# Redesigning an antibody Fv against an XRE family regulator

The target was an XRE family transcriptional regulator from Eubacteriales, possibly a single domain of it. The site spanned several helices and their connecting loops, mixing charged side chains with aromatic and aliphatic surface.

Target sequence: MEPMYLSIQPVETGKRIKQLLSEQNYTIREVQGAFGFENPQAIYKWIAGKSLPSLDNFIILSRLLHTSIENILVIDGDIPRLWVSLNQWFNDIFSLLPYNRVIRK

Starting Fv: VH: EVQLVQSGAEVKKPGASVKVSCKASGYTFTRRSIHWVRQAPGQGLEWIGYILLIFGTTTYARKFQGRVTMTADTSTSTVYMELSSLRSEDTAVYYCARTDVSPDTGFVYWGQGTLVTVSS VL: DVQVTQSPSSLSASVGDRVTITCRSSQSLLLDFGINFLSWYLHKPGKAPQLLIYEASKRVSGVPDRFSGSGSGTDFTLTISSLQPEDFATYYCQQGLQNLLTFGQGTKVEIK

Modelled complex:
Amino acid sequence: MEPMYLSIQPVETGKRIKQLLSEQNYTIREVQGAFGFENPQAIYKWIAGKSLPSLDNFIILSRLLHTSIENILVIDGDIPRLWVSLNQWFNDIFSLLPYNRVIRK
Amino acid sequence: EVQLVQSGAEVKKPGASVKVSCKASGYTFTRRSIHWVRQAPGQGLEWIGYILLIFGTTTYARKFQGRVTMTADTSTSTVYMELSSLRSEDTAVYYCARTDVSPDTGFVYWGQGTLVTVSS
Amino acid sequence: DVQVTQSPSSLSASVGDRVTITCRSSQSLLLDFGINFLSWYLHKPGKAPQLLIYEASKRVSGVPDRFSGSGSGTDFTLTISSLQPEDFATYYCQQGLQNLLTFGQGTKVEIK
């Protein structure tokens, strides 16, 4: 079995953050208040994919969004590689790579 | 429809406190921030602070730190602004105000104003 | 803290005049992504303030076309293209960049 190569997609993660905040009907001012930021620049950088939240800020986001940090992330090489392997796996092994952060499917 | 309805005019002596209420309707009260703005006679608009209702946190202008307290009662959808150690310079019309979702930086919704008079 | 300063403090004008009011910020109100955190208000005695312009140039729904906002960064202008009798009021700019909000000192517009 080859090593798993997973990477965070910053632009797609930023779009996901924007989508999740919008679904929860948060304003930028409210999010800024939750983080205690003096201005909203960091939040706009996250949404644009110019930077990722720190790990601590991901924890705060998970609380605001009522979801896991992994659900906020968009990870390259995760689900598509697992499902491409599904067809190849019918010669080998498939289905046992549950979606989680320990063993990537 | 969003409405902000404030308590009636108050007359206070120097050194006292005043507590102005702002009853909100027409939206999910526990999600949105309420700001307070005042205007003294012959003066401009002055931002006092806000309460972020979803987290129960407050931010006050530096001039009012230590004299102002903002609280909320979710059972009555009412925000309160209490100003202590009143001086004659605190005579003003006090407004509660709210942004829309977009824009979230300009105050679209305003209460009718509450005149607070501080006189000896 | 971010300070905003208006000019002039007052002016007198006739109906039909073009009026301009400027607002200068001590810090840029423009973030990298094109948003200017400046608002303009109209305030008449006995009434609550009314938001006219947000994000420097966006007109609130229901605000007449004669009101326009322009500028970016530190320098902003409110223009009334043809002053009407109901435009007698005090106008305020307000920065919304920081969580500590500030208003300009106001510009009183008096109609001759």

All structures here were predicted, and every binding outcome was calculated from their interfaces rather than measured. Binder residues carry HC (heavy chain) or LC (light chain) and are numbered sequentially along each chain; residues without a prefix are the target's. Each variant was built from, and compared with, the best design so far, called the working design.

## HC V101→Q

HC V101, in CDR-H3, rested against target T27. Glutamine left predicted binding essentially unchanged and was not kept. It met T27 too, suggesting that this contact did not require a hydrophobic side chain.

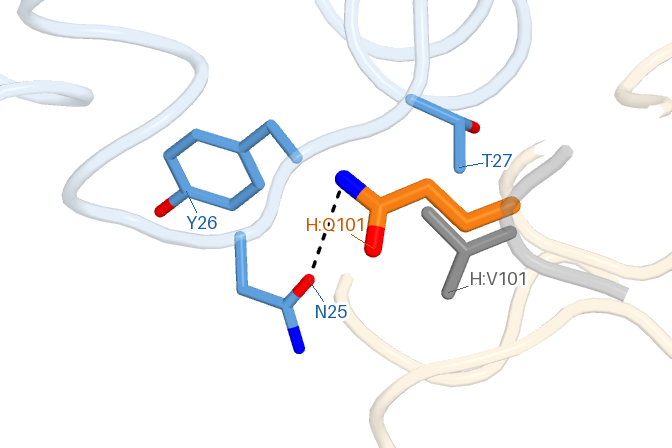
HC V101→Q near N25, Y26 and T27, with the old side chain gray, the new one orange and target residues blue. In every panel, a dashed line is a polar contact in that particular model; the discussion ignores those that don't recur across predictions.

## HC R31→W + HC Y50→L + HC L52→R + LC G96→R

HC R31 hydrogen-bonded to the Q24 backbone, HC Y50 grazed G33, HC L52 lay against E30 and G33, and the LC G96 backbone bonded to R29. The calculation strongly disfavored this variant. It could not be placed reliably on the target; added bulk and positive charge near R29 were possible causes.

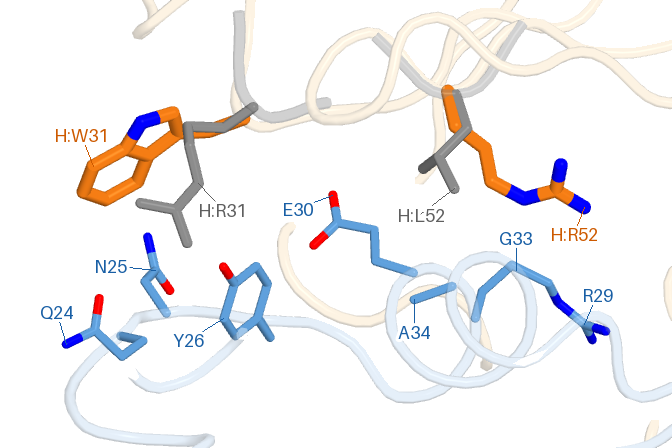
HC R31→W + HC L52→R, overlaid on the earlier pose near target Q24, Y26, E30 and G33.

## HC D104→K + HC T105→E

In CDR-H3, HC D104 touched T27 and hydrogen-bonded to the backbone of I28 and R29, while HC T105 brushed R29. Predicted affinity was far lower, and no dependable pose emerged. Aspartate can accept hydrogen bonds from exposed amides at the start of a helix and lysine cannot, a plausible explanation, although the glutamate may also have contributed.

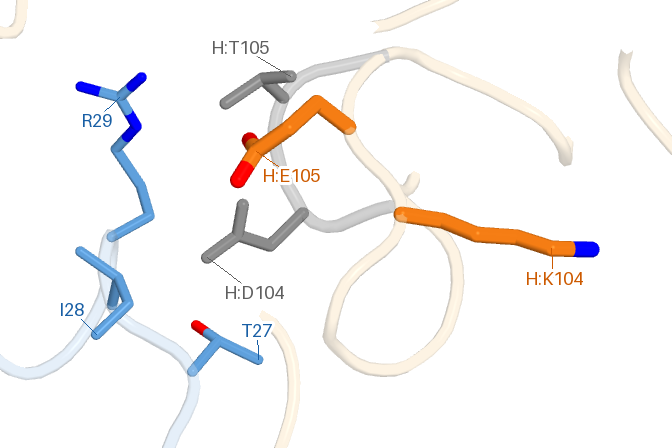
HC D104→K + HC T105→E, overlaid on the earlier pose near target T27, I28 and R29.

## HC R31→Y + HC L52→S + HC T105→E + LC F33→W

HC R31 bonded to the Q24 backbone, HC L52 covered E30 and G33, and HC T105 skimmed R29. LC F33, in CDR-L1, sat among Y44, K45, A48 and K50. These substitutions were predicted to diminish binding. The resulting pose was too uncertain to show which was responsible.

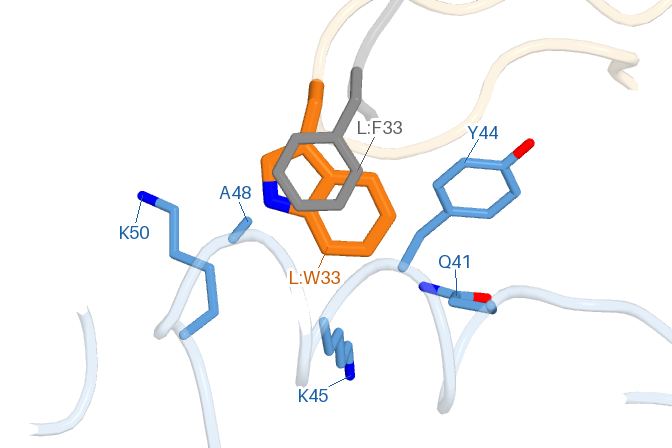
LC F33→W beside target Y44, K45, A48 and K50.

## LC L31→V

LC L31, in CDR-L1, contacted P40, Q41 and Y44. With valine the modelled interface improved greatly, and this became the working design.

Valine retained only Y44, and LC F33 lost K50. However, LC D32 now reached Y44 and A48, and HC R31 formed a salt bridge with E30. The shorter side chain probably let the Fv settle differently, benefiting both chains.

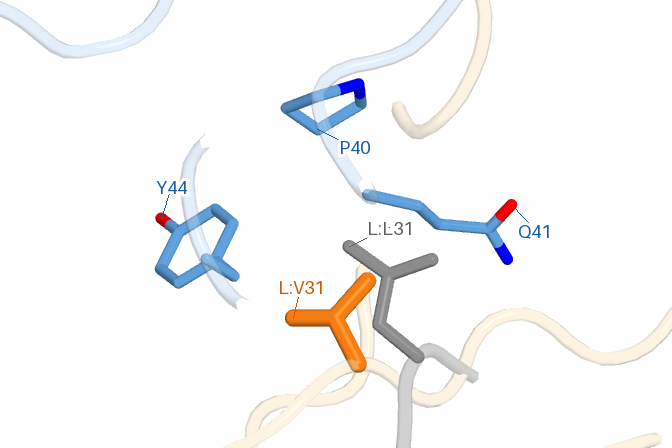
LC L31→V beside target P40, Q41 and Y44.

## HC R31→H + HC L52→Q

Besides its E30 salt bridge, HC R31 now bonded to the Q24 and N25 backbones and leaned on N25 and Y26. HC L52 touched E30 and G33. The pair lowered predicted affinity.

Histidine kept the Q24 bond and the packing, while glutamine lay against G33 and A34. HC S33 gained hydrogen bonds to E30, but the salt bridges from HC positions 31 and 32 vanished. Neutral partners apparently compensated poorly for the lost charge pairing.

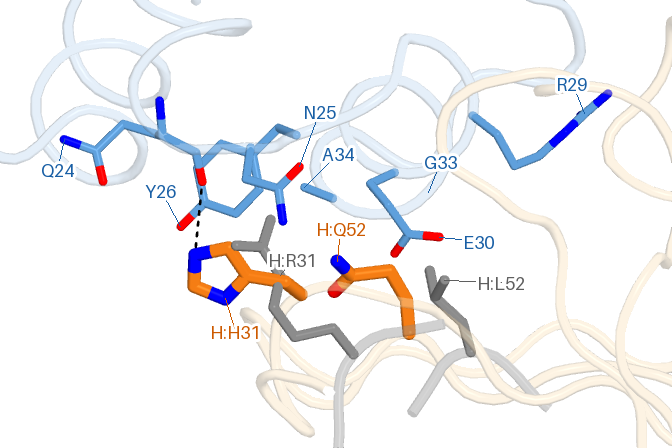
HC R31→H + HC L52→Q near target Q24, N25, Y26, E30 and G33.

## HC V101→T + LC L97→F

HC V101 rested on T27, and LC L97, in CDR-L3, on N39 and P40. This variant was predicted to boost binding, and both substitutions were carried forward.

Phenylalanine extended the contact to Q41, whereas threonine only grazed T27 and HC R32 lost its bond to the N25 backbone. The ring's broader coverage was the likelier benefit, though neither substitution was tested alone.

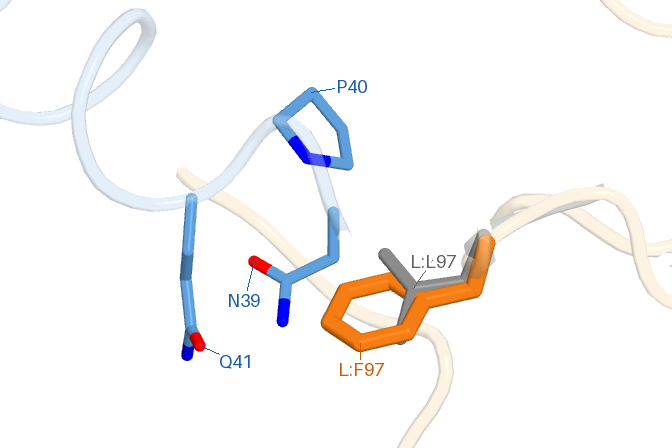
LC L97→F beside target N39, P40 and Q41.

## HC T101→E + HC D104→T + LC F97→E + LC N99→D

HC T101 brushed T27, and HC D104 bonded to T27 and the I28 and R29 backbone. LC F97 covered N39 through Q41, while LC N99 paired backbone to backbone with E38. The modelled interface deteriorated sharply, leaving no trustworthy pose. Possible reasons included losing the aspartate's bonds, removing the ring and placing acids near E38.

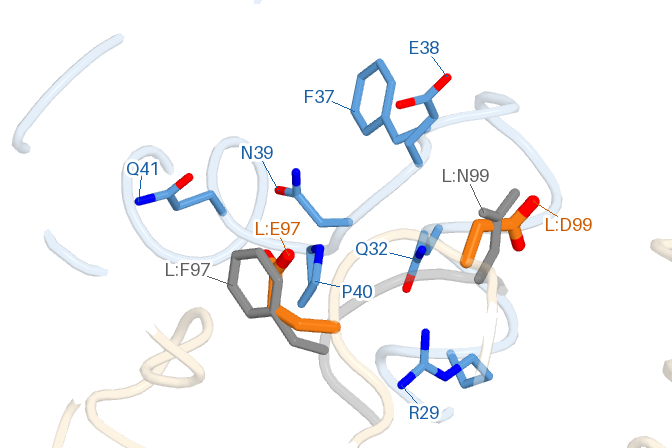
LC F97→E + LC N99→D, overlaid on the earlier pose near target E38, N39, P40 and Q41.

## LC F97→Q + LC Q98→H

LC F97 lay across N39, P40 and Q41, and LC Q98 lightly touched R29, E38 and N39. Computed affinity fell steeply.

The new glutamine made a backbone bond to R29 but packed only against N39, and histidine met E38. The HC R31 salt bridge to E30 also disappeared. Uncovering P40 and Q41 may have unsettled the wider interface.

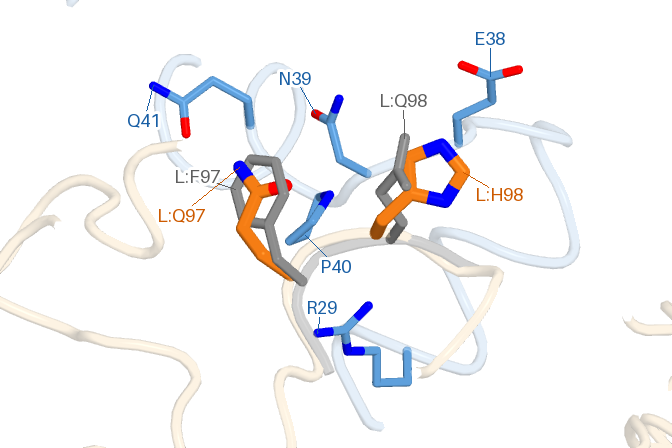
LC F97→Q + LC Q98→H near target R29, E38, N39, P40 and Q41.

## HC I54→T + LC F33→Y

HC I54, in CDR-H2, contacted Y26 and E30, while LC F33 contacted Y44, I47 and A48. The calculation showed no clear preference, so the working design stayed.

Threonine hydrogen-bonded to E30 and tyrosine additionally reached K18, but LC D32 lost its packing on Y44 and A48 and a salt bridge with K50. Gains and losses seemingly cancelled.

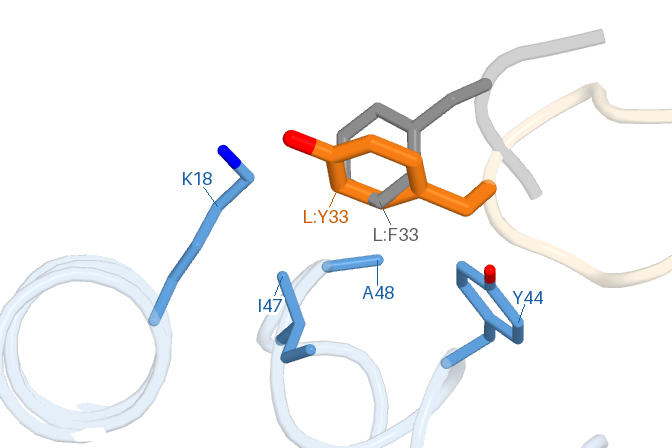
LC F33→Y beside target K18, Y44, I47 and A48.

## HC F55→Y + LC F37→Y + LC F97→Q + LC Q98→N

HC F55 sat against A34 and L64, LC F37 against P40 and Y44, and LC F97 against N39 through Q41. LC Q98 skimmed R29, E38 and N39. This set was heavily disfavored by the calculation, and its contacts could not be assigned. Burying hydroxyls on nonpolar surface may have been costly, but LC F97→Q had already appeared in another large predicted loss.

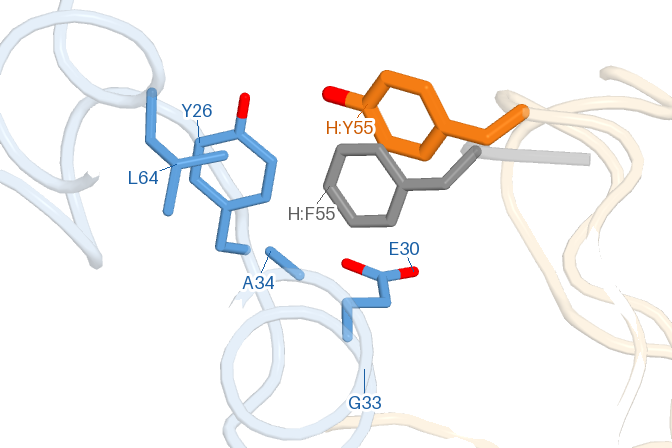
HC F55→Y, overlaid on the earlier pose near target E30, G33, A34 and L64.

## LC V31→L

LC V31 touched Q41 and Y44 at this stage. Restoring leucine was predicted to diminish binding greatly.

Leucine touched the same residues, and LC D32 gained a salt bridge with K45. Yet HC R31 lost its E30 salt bridge and N25 backbone bond, and HC D104 its bond to T27. This supported the inference that side-chain size here influenced how the heavy chain was seated.

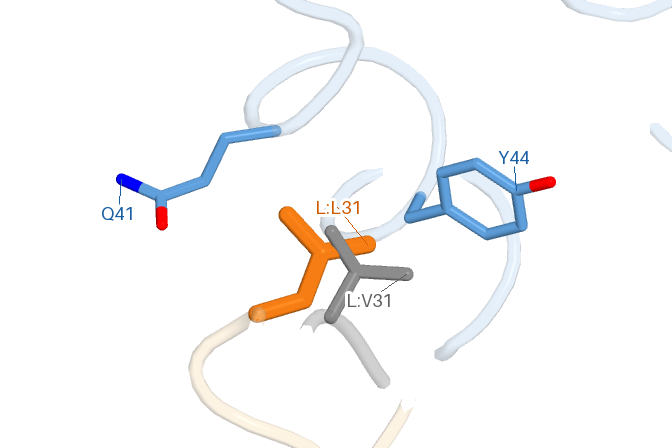
LC V31→L beside target Q41 and Y44.

## HC T99→E + LC G96→S

HC T99, in CDR-H3, had no consistent target contact, and the LC G96 backbone bonded to R29. Predicted affinity held level, and the pair was set aside. Glutamate formed a salt bridge with R29 while serine only brushed it, perhaps trading one interaction for another.

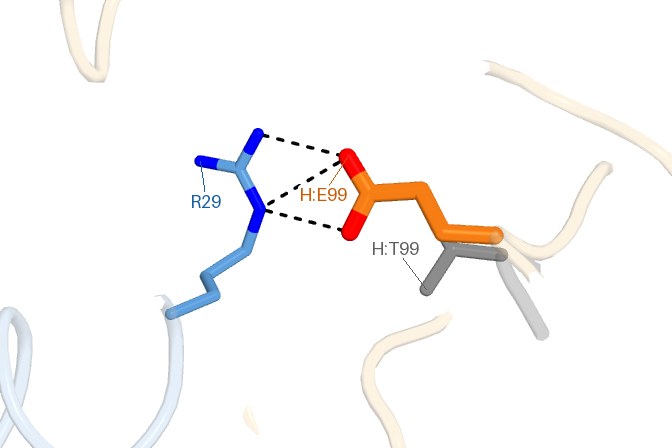
HC T99→E beside target R29.

## HC T99→E

Here HC T99, still without a steady partner, was replaced alone. The modelled interface was about as good as before, and the working design stood.

The R29 salt bridge formed again, while HC D104 lost its bond to T27. Serine was therefore unlikely to have masked a benefit; the cost of stripping water from the charges may have offset their attraction.

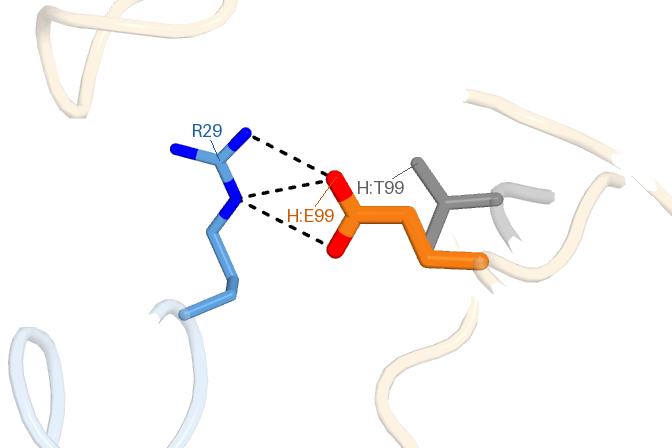
The single substitution HC T99→E beside target R29.

## HC L53→I + HC T99→E + HC T101→L + LC G96→S

Neither HC L53, in CDR-H2, nor HC T99 steadily touched the target. HC T101 grazed T27, and the LC G96 backbone bonded to R29. Predicted affinity was higher, and all four substitutions entered the working design.

Glutamate paired with R29 while serine preserved the backbone bond. Leucine only brushed N25 and T27, and isoleucine made no steady contact. HC R32 gained contacts with N25, T27 and E30, although HC D104 lost T27 and HC I54 lost Y26. Since glutamate and serine together had been neutral, the gain presumably needed at least one aliphatic substitution, perhaps through loop positioning.

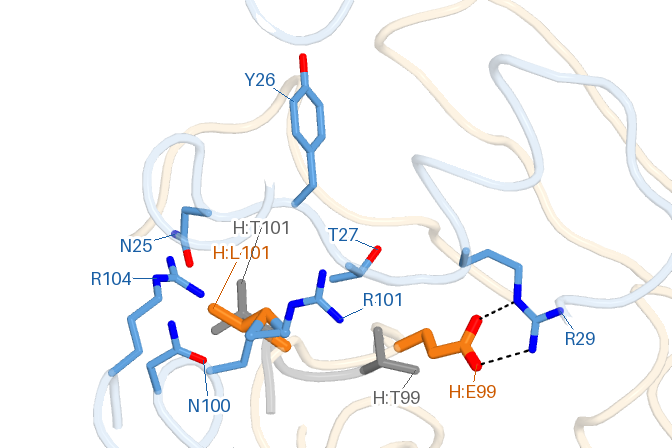
HC T101→L + HC T99→E near target N25, T27 and R29, with the old binder overlaid on the new pose.

## HC E99→D + HC L101→A + LC S96→G + LC Q98→G

HC E99 and the LC S96 backbone held R29. HC L101 lightly touched N25 and T27, and LC Q98 skimmed R29, E38 and N39. The calculation disfavored this variant.

Aspartate kept the salt bridge, alanine met N25, and both glycine backbones bonded to R29. The cost probably lay elsewhere: HC R31 lost its E30 salt bridge, HC R32 its backbone bond to E30, and HC F55 its contact with G33.

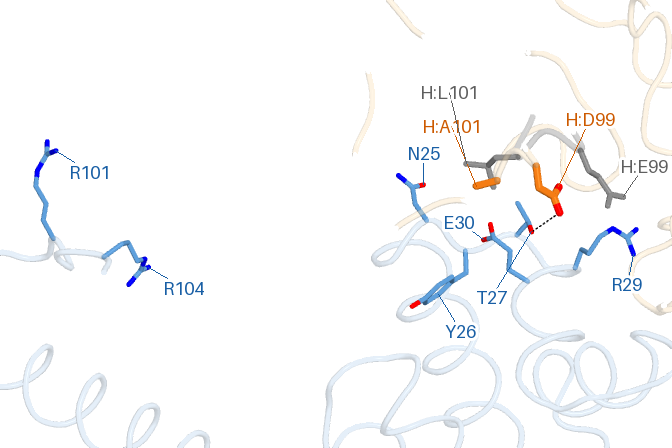
HC E99→D + HC L101→A near target N25, T27, R29 and E30.

## The final design

The best design overall carried HC L53→I + HC T99→E + HC V101→L + LC L31→V + LC G96→S + LC L97→F. Its interface was confidently modelled, and its predicted binding was far better than at the start.

Final Fv: VH: EVQLVQSGAEVKKPGASVKVSCKASGYTFTRRSIHWVRQAPGQGLEWIGYILIIFGTTTYARKFQGRVTMTADTSTSTVYMELSSLRSEDTAVYYCAREDLSPDTGFVYWGQGTLVTVSS VL: DVQVTQSPSSLSASVGDRVTITCRSSQSLLVDFGINFLSWYLHKPGKAPQLLIYEASKRVSGVPDRFSGSGSGTDFTLTISSLQPEDFATYYCQQSFQNLLTFGQGTKVEIK

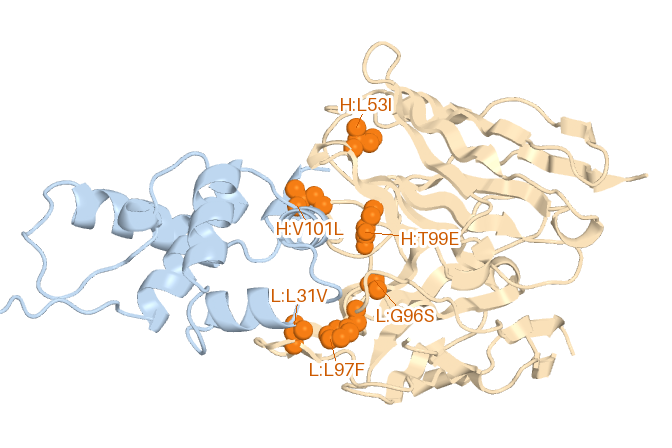
The final complex, with the target pale blue, the binder pale orange and side chains differing from the start as orange spheres.

## What this target wants from a binder

On the heavy chain, the predictions favored arginines at HC 31 and HC 32, pairing with E30 and bonding to the backbone around N25. Hydrophobic HC L52 and HC F55 covered the adjacent helix, the ring also reaching L64. Glutamate at HC 99 complemented R29 but brought no predicted gain alone. Aspartate at HC 104 appeared worth retaining, although it was never replaced alone and its contacts had faded in the final model.

On the light chain, the clearest preference was for valine over leucine at LC 31, beside Y44. The favored designs surrounded Y44 and P40 with hydrophobic groups from LC F33, LC I35, LC F37 and LC F97. LC D32 paired with K50, and the backbones of LC 96 and LC 99 bonded to R29 and E38, respectively.

The calculations argued against changes that broke the salt bridge between HC R31 and E30, even from a distance. They also disfavored variants with polar replacements for LC F97 or new positive charges near R29, though that evidence came only from combined substitutions.